Biochemist: What is the starting design, and how does it sit?

The target, a DUF551 domain-containing protein from Cytophagales: MNQKASSINWINIRDQQPMGEIQVLAIGHQDEMLIGLCYRQGDGFNCKAESAILENVSHWLNLGELRSLLHLQRPDQ

The starting nanobody, numbered sequentially: QVQLQESGGGLVQAGGSLRLSCAASEHIPNVIALGWFRQAPGKEREFVAAIFSNGVNTYYADSVKGRFTISRDNAKRTQYLQMSSLKPEDTAVYYCAAILLTLGESTGTLYFYWGQGTQVTVSS

Co-folded model of the target and the binder:
């Protein structure tokens, strides 16, 4: 029982920015990942957590959507 | 290939505690979360707990909040589920999982590596 694939859509930060105080999974231009809060910095966006900052976020995913996918995992496919 | 192996299951009295462990046979790249799921006889597999790759964000099913704690030790490639105040309804086979995200241009793909399962039985 080693794999089950599901597709999720990344949100391009140029198309839509995370608003308010929602936790996101942010991705940088070199596929760096950080879970935290995004904020505007100059002409781009950064993502911060307690001990780290990911600069120049390119894409993000709402963390609530990922949690919902966890509840839907079924091995019968 | 990567294998996940659970341990720590067994028989325990209601109100008791157990700690489940899950060790990976090798490093797993692109893990975004580690998790535990369970399946009781005659029921569908259900989510129990997850810890995200930042080591801070955790998420629990409502039925276990306040009683179960997920954690990890990256040096040992091991995650843990500490179970306290166990109830007969917690009886199930518990599966650990590693949840991976691979990136495409406009979508990502989630992959799950599953363990073999460990039985937890809570007697009244």
């Amino acid at each position: 029982m080693n794999q089950k694939a599901s597709s999720i859509n990344w949100i391009n930060i140029r198309d839509q920015q995370p608003m308010g105080e929602i936790q996101v999974l942010a991705i940088g231009h070199q596929d760096e990942m950080l879970i935290g809060l995004c904020y505007r910095q100059g002409d781009g966006f950064n993502c911060k957590a307690e001990s780290a900052i990911l600069e120049n976020v390119s894409h993000w995913l709402n963390l609530g959507e990922l949690r919902s996918l966890l509840h839907l995992q079924r091995p019968d496919q | 290939q990567v294998q996940l192996q659970e341990s720590g299951g067994g028989l325990v009295q209601a109100g008791g505690s157990l700690r489940l462990s899950c060790a990976a046979s090798e490093h797993i790249p692109n893990v975004i979360a580690l998790g535990w799921f369970r399946q009781a006889p005659g029921k569908e597999r259900e989510f129990v707990a997850a810890i995200f790759s930042n080591g801070v964000n955790t998420y629990y099913a409502d039925s276990v909040k306040g009683r179960f704690t997920i954690s990890r030790d990256n040096a040992k490639r091991t995650q843990y589920l500490q179970m306290s105040s166990l109830k007969p309804e917690d009886t199930a086979v518990y599966y650990c999982a590693a949840i991976l995200l691979t990136l495409g241009e406009s979508t990502g793909t989630l992959y799950f590596y599953w363990g073999q399962g460990t039985q937890v039985t809570v007697s009244s």

Structural biologist: Its CDR3 runs along the target's N-terminal strand, pairing backbones at Ser6 and Ile8. CDR2 and the framework cover the target's helix from Leu63 to His71. Every structure and outcome here is computed, not measured in an assay.

Biochemist: What happens with I32V plus N57S?

Structural biologist: The binder's Ile32 touches target Leu66, and its Asn57 touches Leu63. Predicted binding hardly changes. Val32 meets Leu25 and Met33 instead, while Ser57 only grazes the target. We keep the starting design as our template, the best so far.

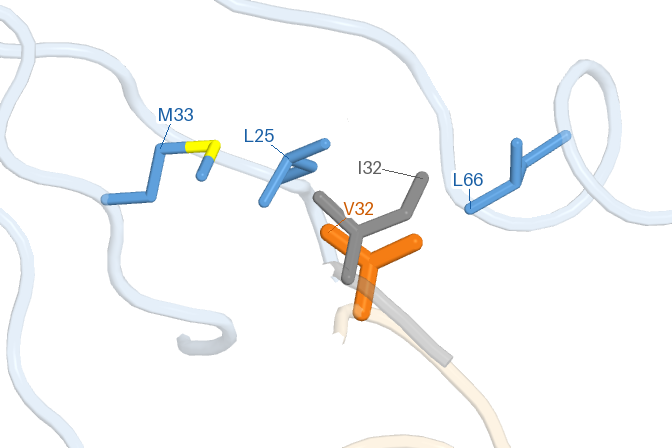
I32V, with the old side chain gray, the new one orange, and target Leu25, Met33 and Leu66 blue. Dashes in these pictures mark polar contacts in a single prediction; the text goes by what most predictions agree on, which may be fewer bonds.

Biochemist: And T107M, in CDR3?

Structural biologist: Thr107 rests against the target's Asn9. The mutant performs about equally in silico. Methionine reaches Trp10, but the backbone bonds to Ser6 and Ile8 disappear, perhaps cancelling any gain.

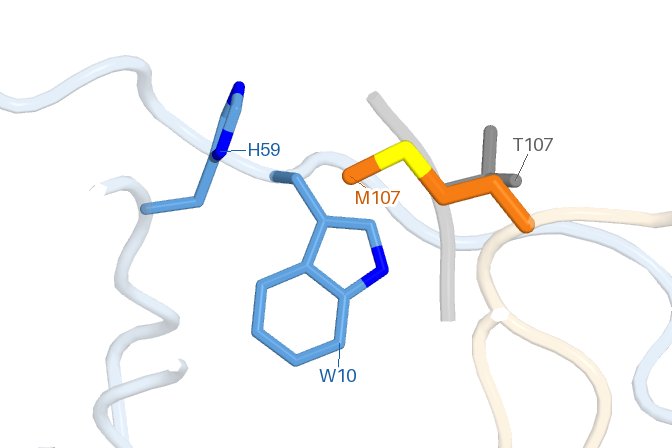
T107M near target Trp10 and His59, with the old binder overlaid on the new pose.

Biochemist: Next door, G108I?

Structural biologist: Gly108 makes the backbone hydrogen bond to target Ile8. The model finds binding about as likely as before. Isoleucine keeps that bond and contacts Ile8, Trp10 and Leu61, so there seems to be room, though filling it earns nothing.

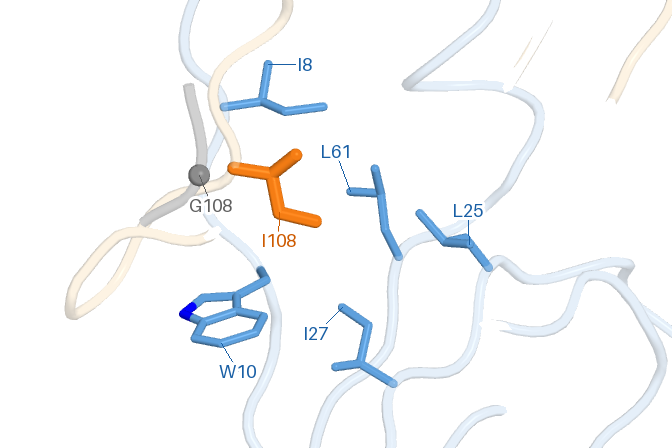
G108I amid target Ile8, Trp10 and Leu61.

Biochemist: What about the smaller G108A?

Structural biologist: It replaces the same Ile8-bonded glycine, and expected binding stays level. Alanine preserves the bond without adding contacts of its own.

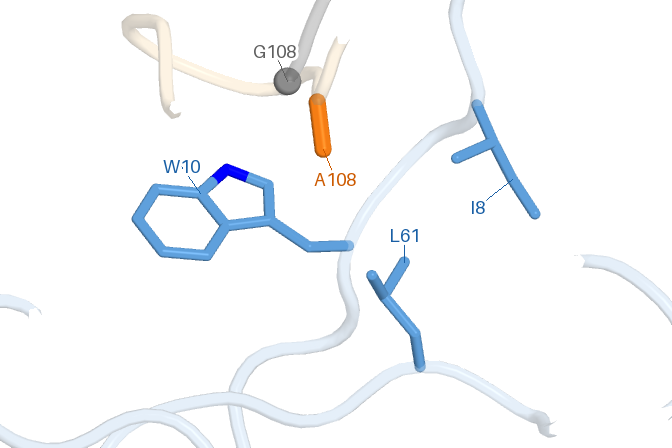
G108A beside target Ile8, Trp10 and Leu61.

Biochemist: How does L110M fare?

Structural biologist: Leu110 bonds to the target's Ser6 backbone and nestles among Ile8, Leu66 and Leu69. The mutant ties in silico. Methionine retains Ser6 and Leu69, apparently an adequate hydrophobic substitute. The template is still the starting design.

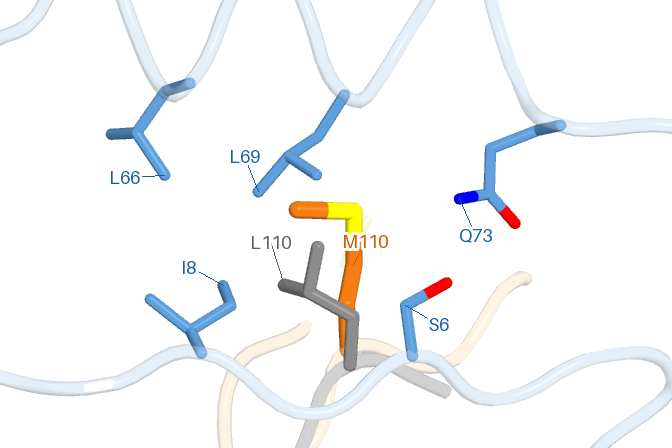
L110M among target Ser6, Ile8, Leu66 and Leu69.

Biochemist: Moving to CDR2, Y59E?

Structural biologist: Tyr59 lies against Arg67 and His71 on the target's helix, hydrogen-bonding to the histidine. This mutation is predicted to boost binding greatly. Glutamate keeps those interactions and adds a salt bridge to Arg67. Pairing with that positive charge, which neutral tyrosine cannot do, probably explains the gain. This becomes the template.

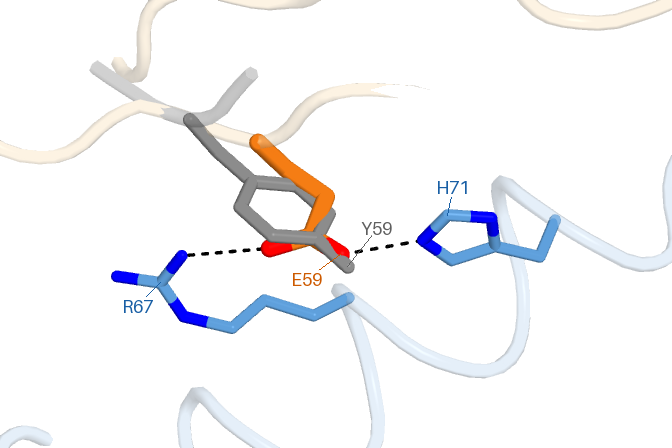
Y59E facing target Arg67 and His71.

Biochemist: Suppose N54D comes together with E59Y?

Structural biologist: Asn54 touches target Ile35, and Glu59 bridges to Arg67. The pair underperforms in silico. Asp54 still touches Ile35, but tyrosine forfeits the salt bridge. That loss is the likelier cause, although both positions change.

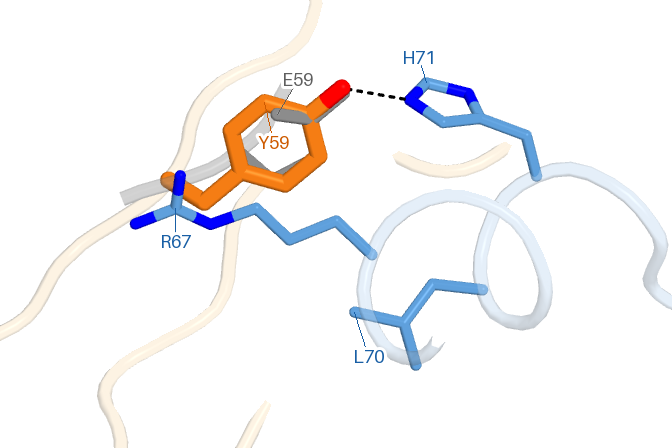
E59Y near target Arg67, Leu70 and His71.

Biochemist: And N54Y alone?

Structural biologist: Starting again from Asn54 against target Ile35, we get what is expected to be a weaker binder. Tyrosine meets Met33 and Leu34 instead, while the binder's Ile32 and Leu101 lose Met33. The bulky ring may crowd them out.

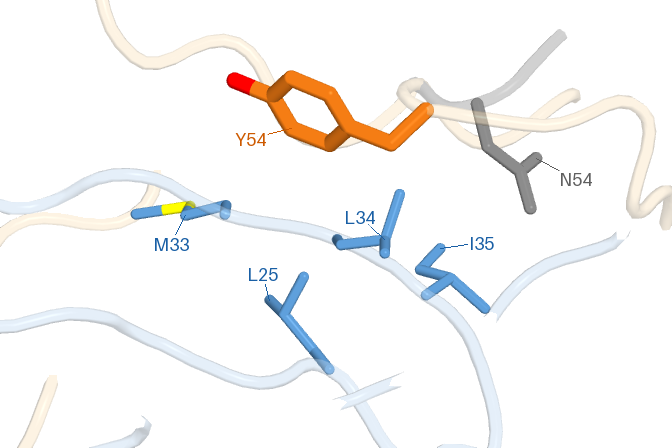
N54Y by target Met33, Leu34 and Ile35, with the old binder overlaid on the new pose.

Biochemist: What of E59Y with F112Y?

Structural biologist: Glu59 holds the target's Arg67 and His71, and Phe112 leans on Gln73. This mutant is less likely to bind, by the model. Tyr112 keeps Gln73 and gains a backbone bond to Asn2, but Tyr59 loses both the salt bridge and His71. I suspect position 59, without being able to separate the two.

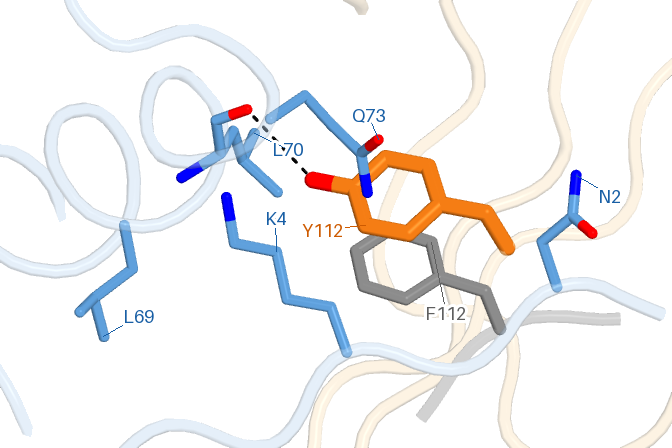
F112Y near target Asn2, Lys4 and Gln73.

Biochemist: Does Y111T matter?

Structural biologist: Tyr111 touches and hydrogen-bonds to target Gln3. Predicted binding is essentially unchanged. Threonine merely brushes Gln3 and Lys4, suggesting that the ring contributes little.

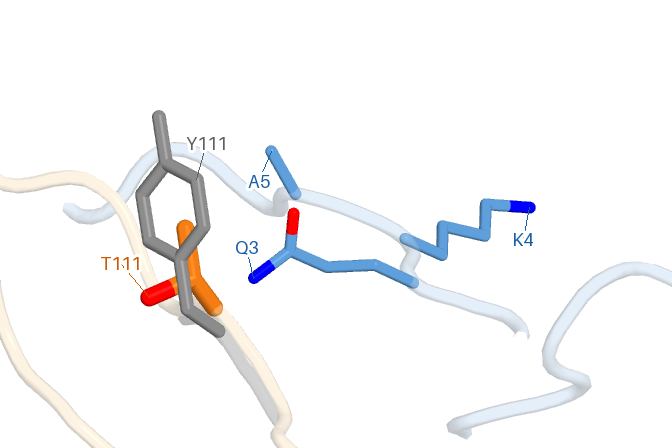
Y111T alongside target Gln3, Lys4 and Ala5.

Biochemist: And T109V?

Structural biologist: Thr109 only skims the target's Lys4, Ala5 and Ser6. The mutant matches the template in silico. Valine, similar in shape, settles against Ala5, so the hydroxyl looks dispensable. The template still carries only Y59E.

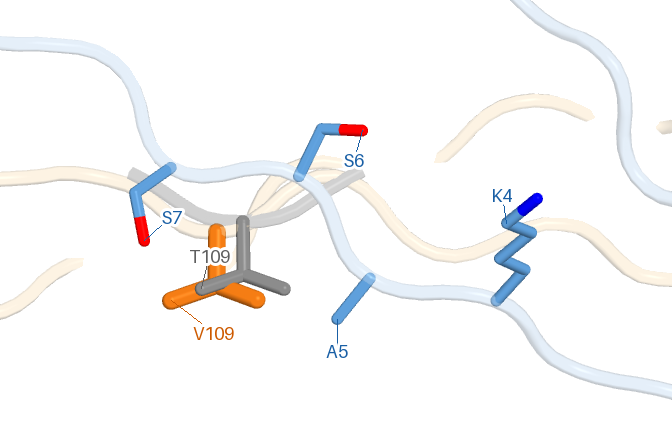
T109V along target Lys4 through Ser7.

Biochemist: What does G108A do on this template?

Structural biologist: Gly108 still pairs with the target's Ile8 backbone. This time the mutant is expected to be a stronger binder. The bond persists, and the binder's Leu101 and Leu103 gain Leu25 and Met33, respectively. Alanine might steady the loop, but the contacts don't explain why it helps only on this template. It is carried forward.

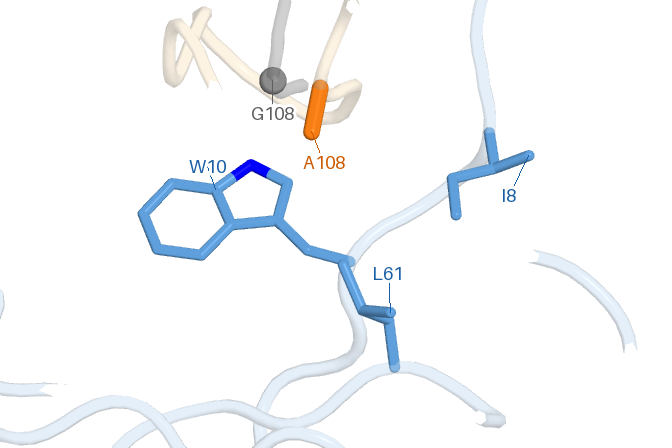
G108A with target Ile8, Trp10 and Leu61.

Biochemist: How about L101F plus A108T?

Structural biologist: Leu101 contacts target Leu25 and Met33, and Ala108 bonds to Ile8. Together the mutations are predicted to diminish binding. Phenylalanine adds Ile8, Trp10 and Leu61, and threonine touches Trp10, yet the backbone bonds from binder positions 104, 106 and 108 vanish. The combined bulk may push the loop off the strand; neither mutation can be blamed alone.

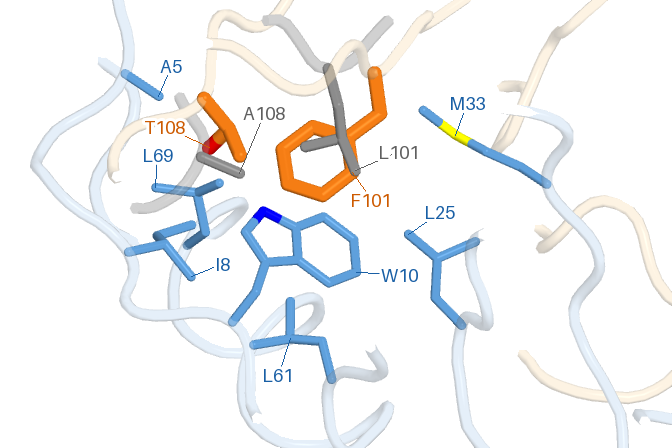
L101F and A108T around target Ile8, Trp10, Leu25, Met33 and Leu61.

Biochemist: Back in CDR2, S53F with N54D?

Structural biologist: Ser53 scarcely reaches target Ile35, which Asn54 touches. The mutant outperforms the template in silico. Phe53 spreads across Leu25, Met33, Leu34 and Ile35, while Asp54 stays on Ile35. Covering that hydrophobic strand surface plausibly helps, though neither mutation is tested alone. Both enter the template.

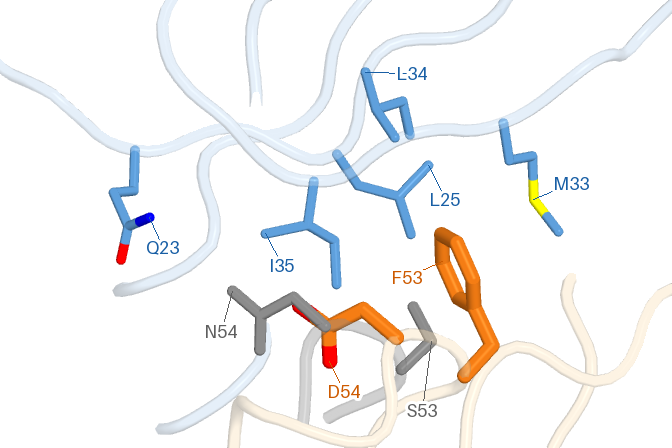
S53F and N54D by target Leu25, Met33, Leu34 and Ile35.

Biochemist: What does E59Y do by itself?

Structural biologist: Glu59 still has its salt bridge to target Arg67 and its hydrogen bond to His71. By the model, the mutant is less likely to bind. Tyrosine keeps His71 but loses the bridge, and the binder's Thr58 loses its backbone bond to Arg67. With just one change, the case for the negative charge is firmer.

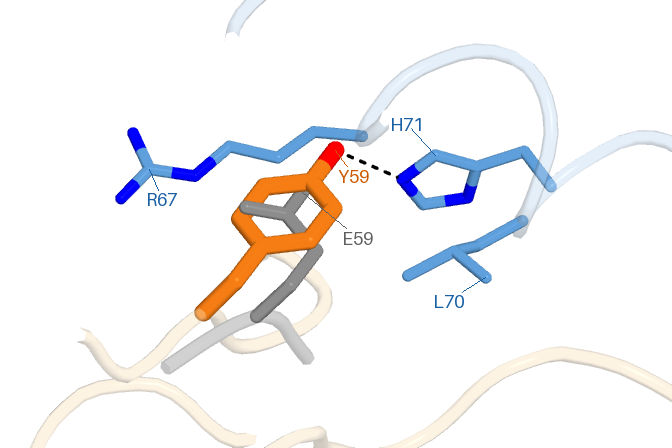
E59Y opposite target Arg67, Leu70 and His71.

Biochemist: And S106T?

Structural biologist: Ser106 pairs backbones with target Trp10. No real shift in binding is predicted. Threonine makes the same bond, presumably because it depends little on the side chain. We keep serine.

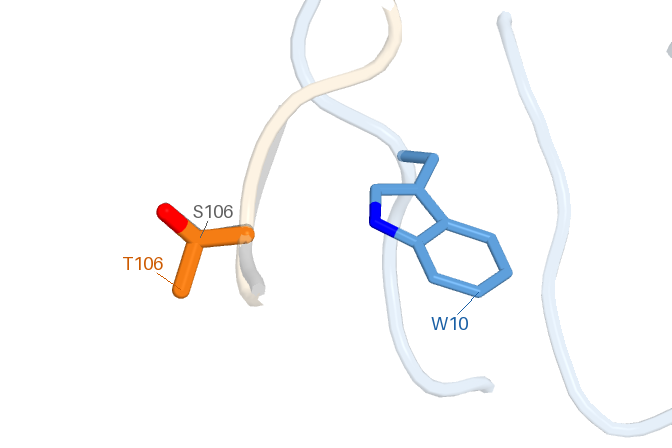
S106T next to target Trp10.

Biochemist: What about L110V?

Structural biologist: Leu110 now contacts target Leu69 and Gln73, besides bonding to Ser6. The mutant underperforms in silico. Valine retains Ser6 and Leu69 but misses Gln73, and the binder's Ser106 loses its bond to Trp10. Since methionine is tolerated on the starting design, valine may be too short.

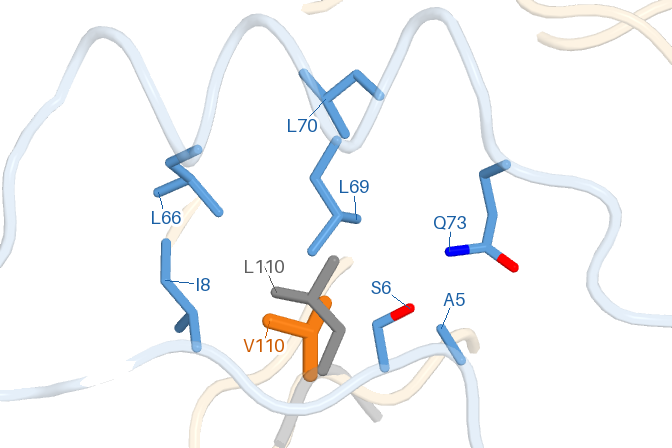
L110V among target Ser6, Leu69 and Gln73.

Biochemist: Which design comes out best overall?

Structural biologist: The one carrying S53F, N54D, Y59E and G108A. It far outperforms the start in silico, with a confidently predicted interface.

Its sequence: QVQLQESGGGLVQAGGSLRLSCAASEHIPNVIALGWFRQAPGKEREFVAAIFFDGVNTEYADSVKGRFTISRDNAKRTQYLQMSSLKPEDTAVYYCAAILLTLGESTATLYFYWGQGTQVTVSS

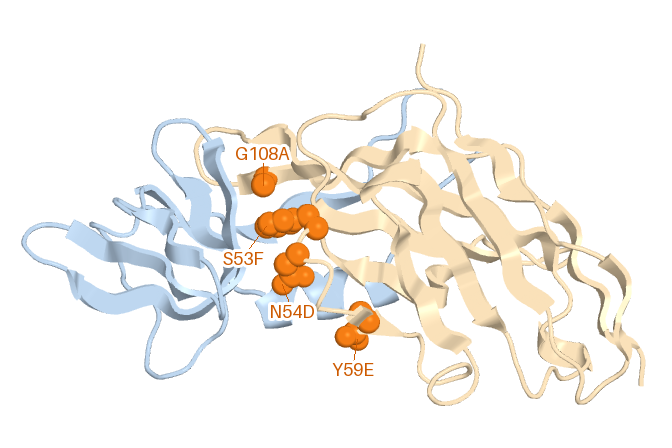
The final complex, with the target pale blue, the binder pale orange and the mutated side chains as orange spheres.

Biochemist: So what does this target want from a binder?

Structural biologist: Above all, the predictions favor glutamate at binder position 59, facing the target's Arg67 and His71. Beside it, the binder's Phe47 and Phe52 cover the helix. They also favor Phe53 over the hydrophobic patch around target Met33 and Ile35, at least in company with Asp54.

In CDR3, they favor keeping the backbone bonds to target Ser6, Ile8 and Trp10, with alanine at 108 in the Glu59 background and a long hydrophobic side chain such as leucine at 110. Binder positions 106, 109 and 111 tolerate the changes tried.

They disfavor tyrosine at 54 or 59, valine at 110, and Phe101 combined with Thr108. Extra hydrophobic contact alone is no assurance of better predicted binding, especially when backbone pairing is lost.